Student: The target is an ASCH domain protein from Streptomyces.

Target sequence: MAVGTRWYLHTLTGRKDPHGVGVALLRSRDKAVSTGWEAVRKGDAASGGVVAAVVCNSERRVVWGCLFDFVQYDVVTTDLPADLVEVPDAGEAHTKWVSRWALFVNSEIKRRTARP

Starting minibinder sequence: MTLEEGIEKIGFEFIKEYSTEKEKYYYNKEKDLYLRLTIYSENSYKISISDSLAILVNYDDEEALFSLFAGNMPIKTIYNILKDYLADQ

Predicted starting complex, target first:
């Protein structure tokens, strides 16, 4: 039987193909968020490490996200565009979602870096 | 460092009798937790953690306390996620 509500943490490594992806199941939203935040903070994004993370609920809807901000050199929370809020379960659809997430992350990092 | 070395560094002791080359089981005495490591390839792993060995042996990963699939992810990143999870247990 399920112990509690399921939270899924996605982490993204690398800014260019091939990207690395982690998908973790956790039992607490706060734990999933803190784990994601720490993964990006410690992830050495400048050297191809962890650049972003999102947490989604058991219905696979994103409820929290972050990325590494190269101007502040720190993690910042981010809102995802509407077409990324629903995360497919598995397979080709999930792979395509990860690719779209990676494109958004790279575009957002670029946008933030270009601004004074 | 290998992923197996990292798991042991965290405090998990290898359980030979349940393990194969691709599926390795560990027990952490301090935390009273079991860990299954599945090695799909050089760059693809799954880790599941439960307080019940039966959940891991029966592949009831949705009943696990924690699971992590990692594809093309640096071992250091996997280790840090695992270490951070276990620090709060």
């Amino acid at each position: 039987m399920a112990v509690g509500t399921r939270w899924y943490l996605h982490t993204l490594t690398g800014r260019k193909d091939p990207h690395g992806v982690g998908v973790a199941l956790l039992r607490s939203r706060d734990k999933a968020v803190s784990t994601g935040w720490e993964a990006v903070r410690k992830g050495d994004a400048a050297s191809g490490g962890v650049v972003a993370a999102v947490v989604c609920n058991s219905e696979r809807r994103v409820v929290w996200g972050c990325l590494f901000d190269f101007v502040q050199y720190d993690v910042v929370t981010t809102d995802l565009p509407a077409d990324l809020v629903e995360v497919p379960d598995a397979g080709e659809a999930h792979t395509k979602w990860v690719s779209r997430w990676a494109l958004f992350v790279n575009s957002e990092i670029k946008r933030r870096t270009a601004r004074p | 460092m290998t992923l197996e070395e990292g798991i042991e560094k965290i405090g998990f002791e290898f359980i030979k009798e349940y393990s194969t080359e691709k599926e390795k089981y560990y027990y952490n005495k301090e935390k009273d937790l079991y860990l299954r490591l599945t090695i799909y390839s050089e760059n693809s792993y799954k880790i599941s953690i439960s307080d019940s060995l039966a959940i891991l042996v029966n592949y009831d990963d949705e009943e696990a306390l924690f699971s992590l699939f990692a594809g093309n992810m640096p071992i250091k990143t996997i280790y840090n996620i695992l270490k951070d999870y276990l620090a709060d247990q």

All structures and binding effects here are computed rather than measured.

What does L68M in the binder do to its predicted affinity?

Tutor: It raises it. On binder strand 4, leucine rests against target G22 and A24, while methionine keeps A24. Elsewhere, binder I81 gains target T35, binder M73 shifts from target G22 to G20, and some other contacts drop away. The flexible methionine may let its neighbours settle better. L68M enters the working design.

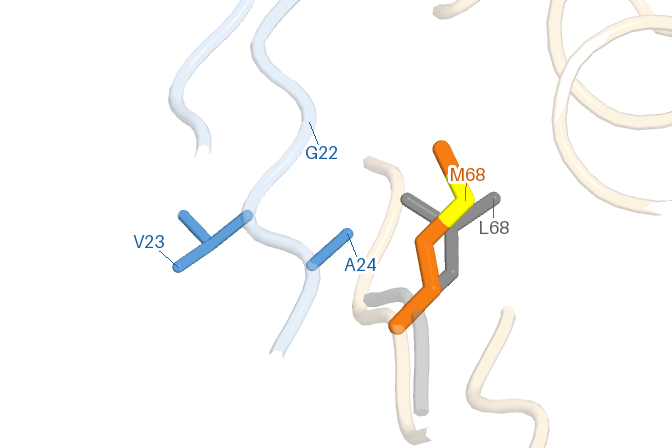
L68M beside target G22, V23 and A24, with the old side chain gray, the new one orange and target residues blue. Only one of the repeated predictions is pictured each time, with dashes for its possible hydrogen bonds; some don't hold up in repeat predictions, and the text doesn't count them.

Student: Does D84Q make the modelled association less stable?

Tutor: Yes, much less stable. On binder helix 3, aspartate forms a salt bridge and a backbone hydrogen bond with target K31, and a hydrogen bond with T35. Glutamine simply lies against target T35 and E38, and this polar side chain may pack too poorly to repay the lost bonds. D84 stays.

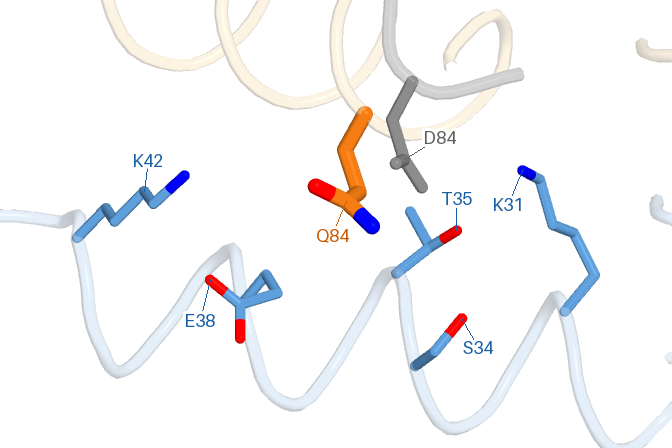
D84Q with target K31, T35, E38 and K42.

Student: Is the L65F mutant predicted to bind better, worse or the same as the working design?

Tutor: Far worse. Leucine on strand 4 only grazes target L25 and R27, and phenylalanine does little more. The ring may fit awkwardly, but these faint contacts don't explain so large a drop.

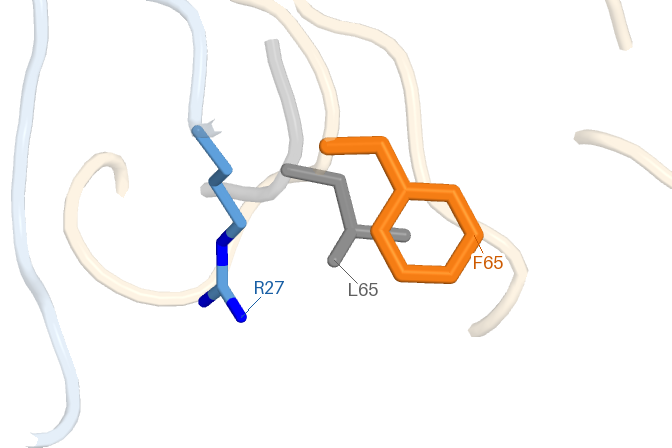
L65F near target R27.

Student: How does E63F alter the computed interaction?

Tutor: It diminishes it. The loop glutamate brushes target R27, and phenylalanine brushes target M1 and R27. Plausibly, a negative charge near arginine is more useful than a ring with nowhere to bury itself.

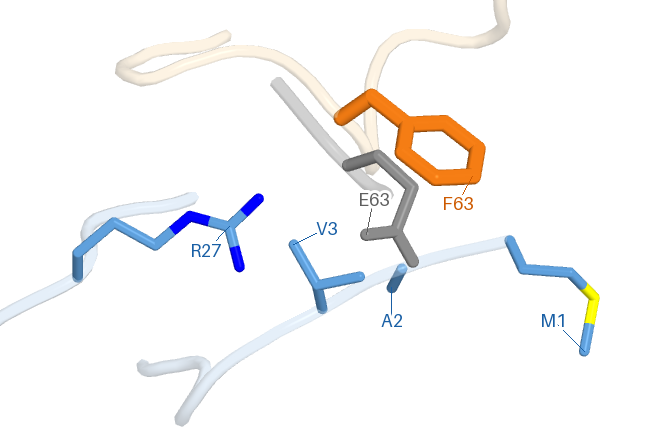
E63F with target M1, A2, V3 and R27.

Student: Does F69E+G71K+T77S show enhanced predicted affinity?

Tutor: Yes, enhanced. Positions 69 and 71 on strand 4 keep their backbone hydrogen bonds to target V23 and V21, while serine 77 on helix 3 has less contact with target V50 than threonine has. Binder M73 trades target T13 for G22, and binder P74 and I81 gain target T13 and A39, respectively. No single mutation can take the credit, and all three join the working design.

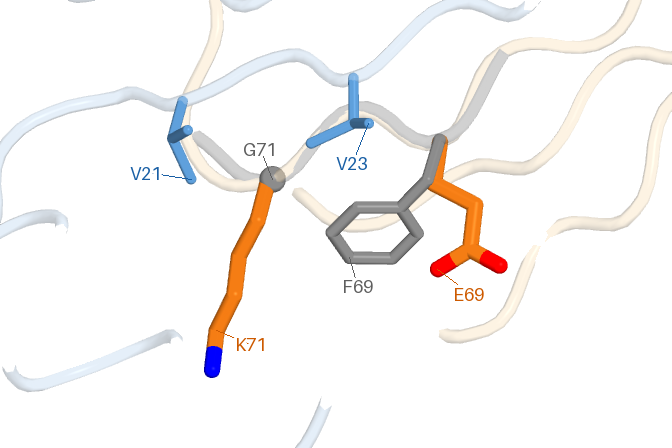
F69E+G71K opposite target V21 and V23.

Student: Is K71Y predicted to be the better binder?

Tutor: No, comparable. Tyrosine retains the backbone bond to target V21 and adds packing against P18 and V21, while binder P74 leaves target T13. The added contact brings no clear benefit, so K71 stays.

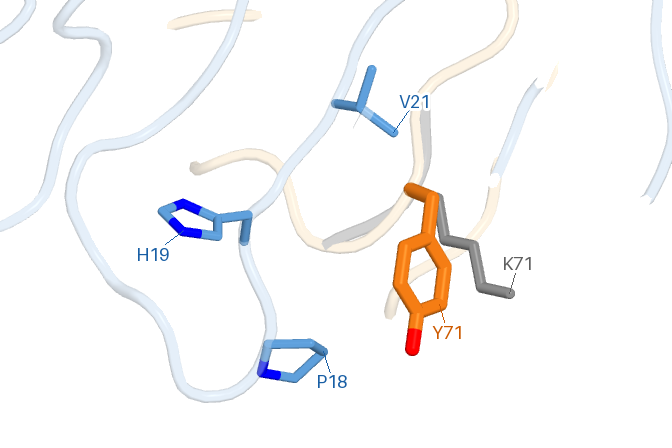
K71Y with target P18, H19 and V21.

Student: What does L65F+E69K+Y85D do to the expected affinity?

Tutor: It lowers it. Position 69 keeps its backbone bond to target V23, and positions 65 and 85, the latter on helix 3, touch the target only lightly before and after. L65F is a suspect, given its result alone, but the three effects aren't separated here.

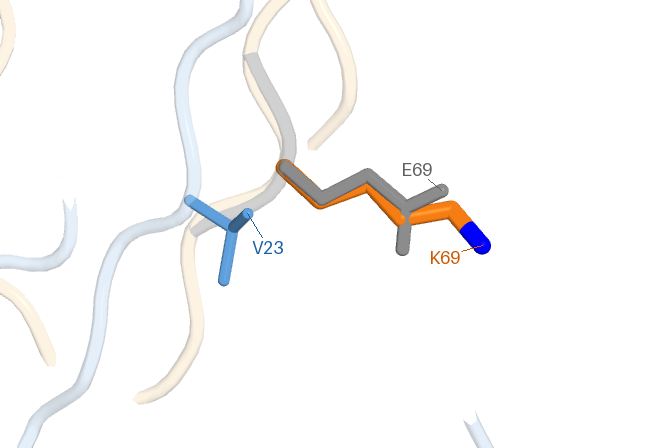
E69K opposite target V23.

Student: Does D61R destabilize the predicted complex?

Tutor: No, stability is about the same. The loop aspartate hardly reaches target L25, and arginine finds no lasting partner, which may be why reversing the charge matters so little. It isn't kept.

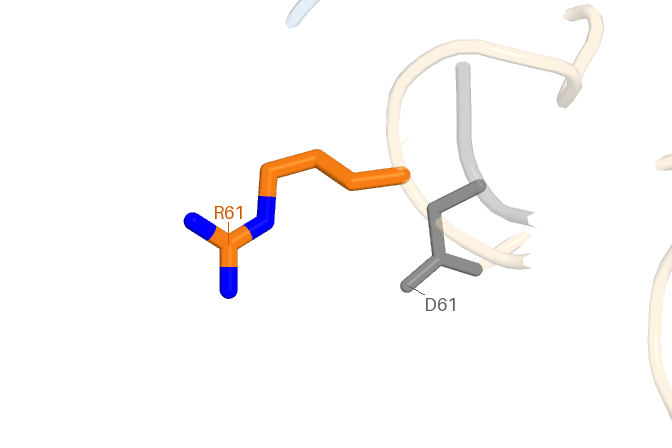
D61R, with no target residue close enough to draw.

Student: Is S67N+A70S+K71G better, worse or the same for modelled binding?

Tutor: Much worse. Along strand 4, positions 67 and 71 still pair with the backbones of target L25 and V21, and position 70 still skims target V21 and G22. Asparagine and glycine tend to favor strands poorly, so the strand may be less secure, but the contacts identify no culprit.

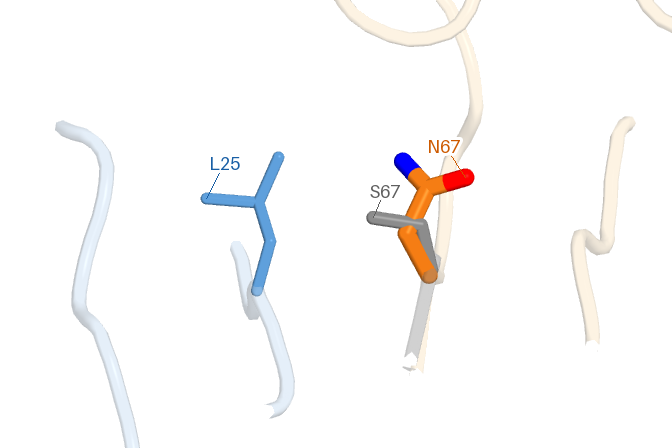
S67N beside target L25.

Student: How does E62I change the predicted interaction?

Tutor: It leaves it essentially unaltered. This loop position gives up a salt bridge to target R6 for a backbone hydrogen bond to the same residue and nonpolar contact with target V3. The exchange appears even, and E62 remains.

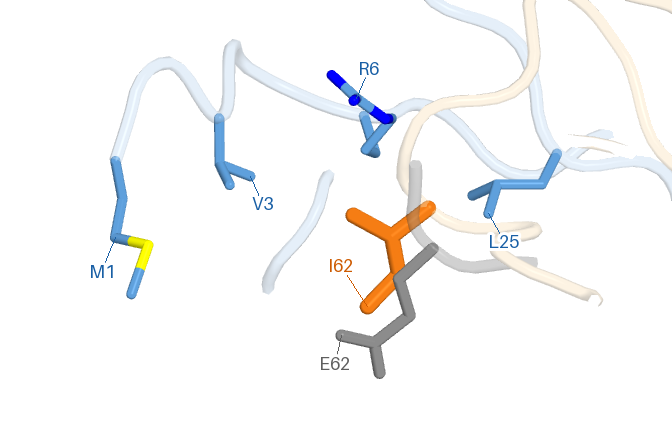
E62I with target M1, V3, R6 and L25.

Student: Does S67I show higher computed affinity than the working design?

Tutor: No, lower. Serine and isoleucine make the same backbone bond to target L25, and the larger side chain adds no packing. A small residue may suit this strand position better, though the contacts don't show why.

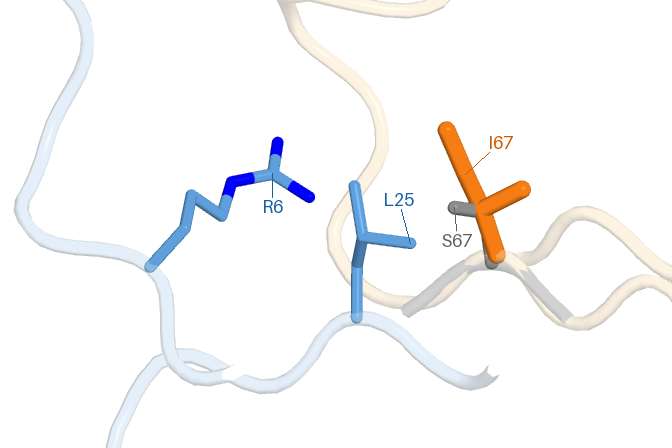
S67I near target R6 and L25.

Student: Is E62L+E69D+D88Q predicted to bind better?

Tutor: No, about equally. Position 62 swaps its salt bridge with target R6 for a backbone bond, and 69 stays paired with target V23. On helix 3, position 88 loses its salt bridge to target K31 but still touches it, and hydrogen-bonds to target T35. Gains may offset losses, and none of these is carried forward.

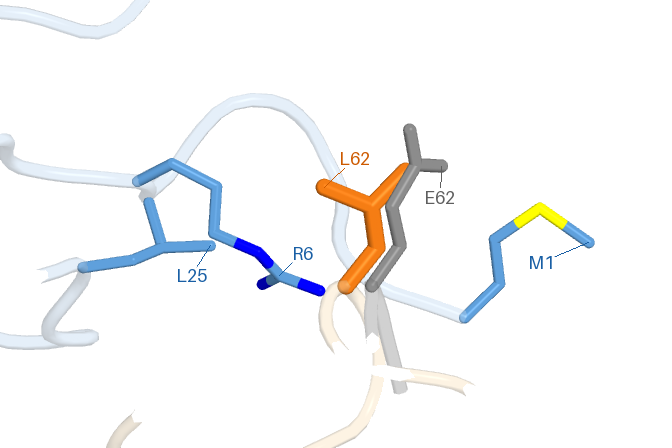
E62L with target M1, R6 and L25.

Student: What does D61T do to predicted affinity?

Tutor: Nothing meaningful. Threonine, like aspartate, only grazes target L25. Together with D61R, this suggests that position 61 lies outside the useful interface. The working design is unchanged.

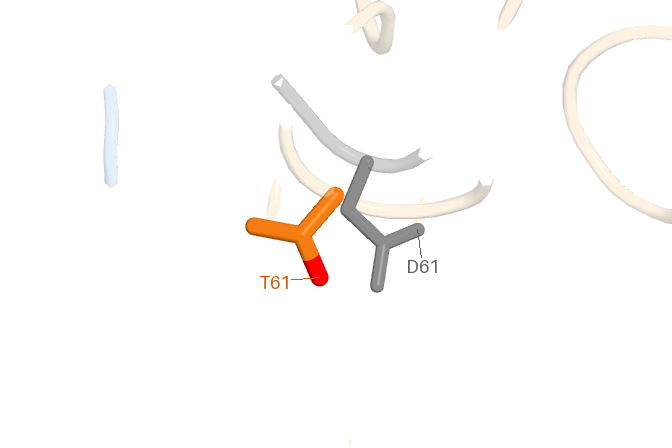
D61T, with no target residue near enough to show.

Student: Does M73E make the computed association less stable?

Tutor: Yes, far less. Methionine, in the loop after strand 4, lies across target G20, V21 and G22. Glutamate keeps those contacts and adds hydrogen bonds to target T11, T13 and the G22 backbone. Pulling a charge out of water onto this uncharged surface probably costs more than the new bonds return.

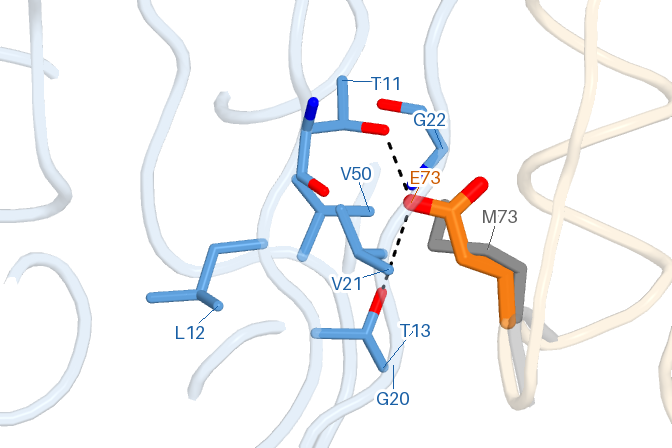
M73E among target T11, T13, G20, V21 and G22.

Student: Is D84I expected to bind better, worse or the same?

Tutor: Better. In the current working design, aspartate has a backbone bond to target K31 and a salt bridge to K42, but sits near the target's negatively charged E38. Isoleucine nestles against T35, E38 and A39 on the target helix. Glutamine also removes the charge yet fares badly in the earlier design, so the likely advantage is hydrophobic packing rather than relief of repulsion alone. D84I joins the working design.

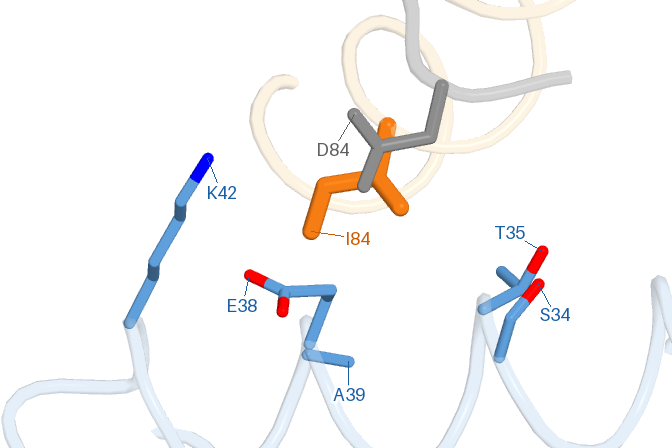
D84I against target T35, E38, A39 and K42.

Student: How does M73I alter the modelled interaction?

Tutor: It weakens it greatly. Both side chains touch target G20 and V21, although neighbouring binder N72 loses target P18. Being nonpolar is apparently not enough. Given M73E as well, I infer that this spot prefers a side chain that is uncharged, unbranched and flexible.

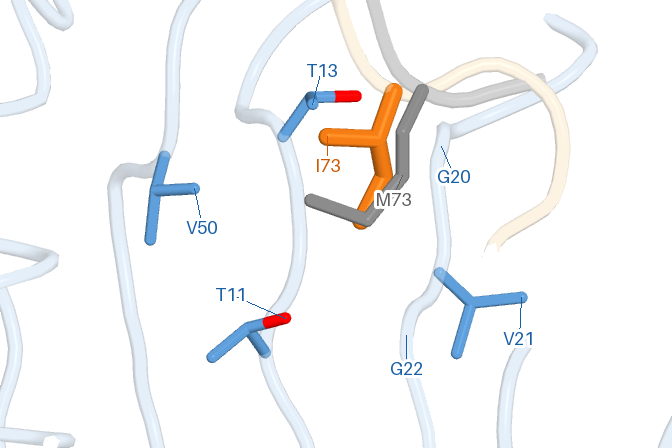
M73I among target T11, T13, G20, V21 and G22.

Student: Does S67Y enhance the predicted affinity?

Tutor: No, it diminishes it. Tyrosine preserves the backbone bond to target L25 and also leans on that residue. As with isoleucine, extra bulk seems unwelcome, even when it adds contact.

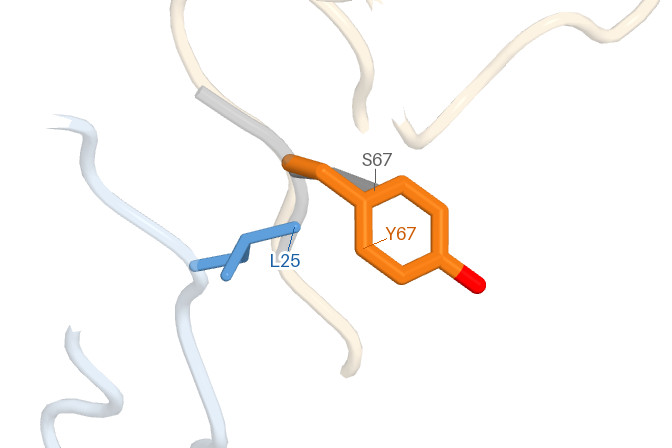
S67Y beside target L25.

Student: Is the T2K mutant predicted to be the better binder?

Tutor: No, comparable. Neither residue at this position near the binder's N terminus makes sustained contact with the target, so little effect is unsurprising. T2 stays.

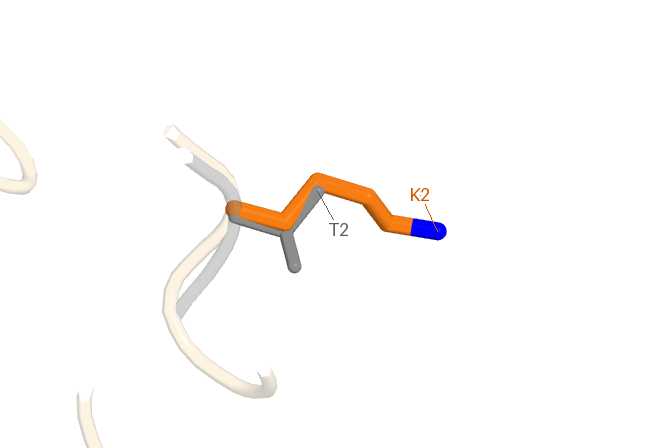
T2K, with no target residue within drawing range.

Student: What does K71H do to the expected affinity?

Tutor: Affinity holds steady in the prediction. Histidine makes the same backbone bond to target V21 as lysine and tyrosine, which may be why all three fare alike. K71 is retained.

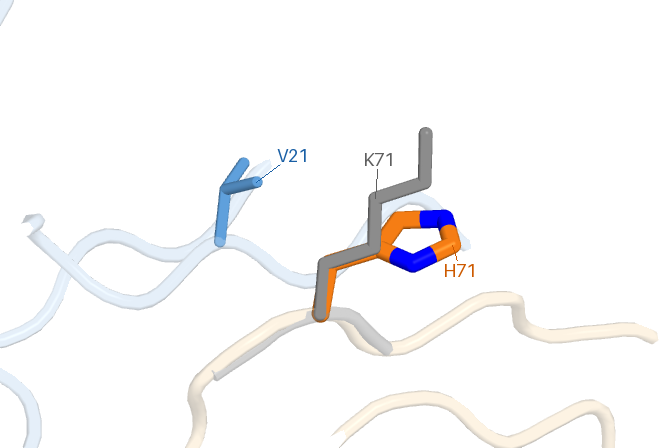
K71H opposite target V21.

Student: Which design comes out best overall?

Tutor: The one carrying L68M+F69E+G71K+T77S+D84I. It is predicted to bind far better than the start, and its interface is modelled with confidence.

Final sequence: MTLEEGIEKIGFEFIKEYSTEKEKYYYNKEKDLYLRLTIYSENSYKISISDSLAILVNYDDEEALFSMEAKNMPIKSIYNILKIYLADQ

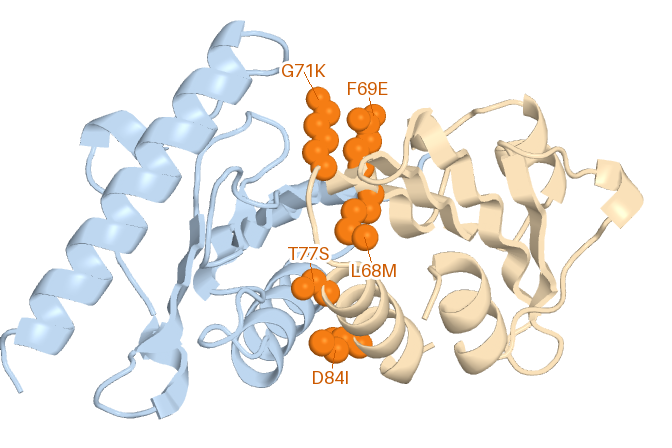
The final complex, with the target pale blue, the binder pale orange and side chains that differ from the start as orange spheres.

Student: So what does this target want from a binder?

Tutor: The predictions favor a strand paired with the target's own, with binder positions 67, 69 and 71 bonding backbone to backbone with target L25, V23 and V21. Position 67 does best as a small serine, while 71 accepts lysine, tyrosine or histidine. Nonpolar side chains accompany that pairing: binder M68 covers target V23 and A24, and binder F66, which is never varied, covers target A24 and L26. Just past the strand, methionine is strongly preferred at 73, against target G20 and V21.

On helix 3, the predictions favor hydrophobic isoleucine at 84, facing target T35, E38 and A39, with binder I81 on target T11 and binder Y85 on target L26 and K31. The binder loop from 62 to 64 meets target R6 and R27, the latter through backbone bonds. Position 62 tolerates glutamate or an aliphatic residue, and the mutations tried at 2 and 61 make little difference.

The choices to avoid are phenylalanine at 63 or 65, bulk at 67, glutamate or isoleucine at 73, and glutamine at 84. Added contacts alone are a poor guide, since several mutants gain them and are still predicted to bind no better, or worse.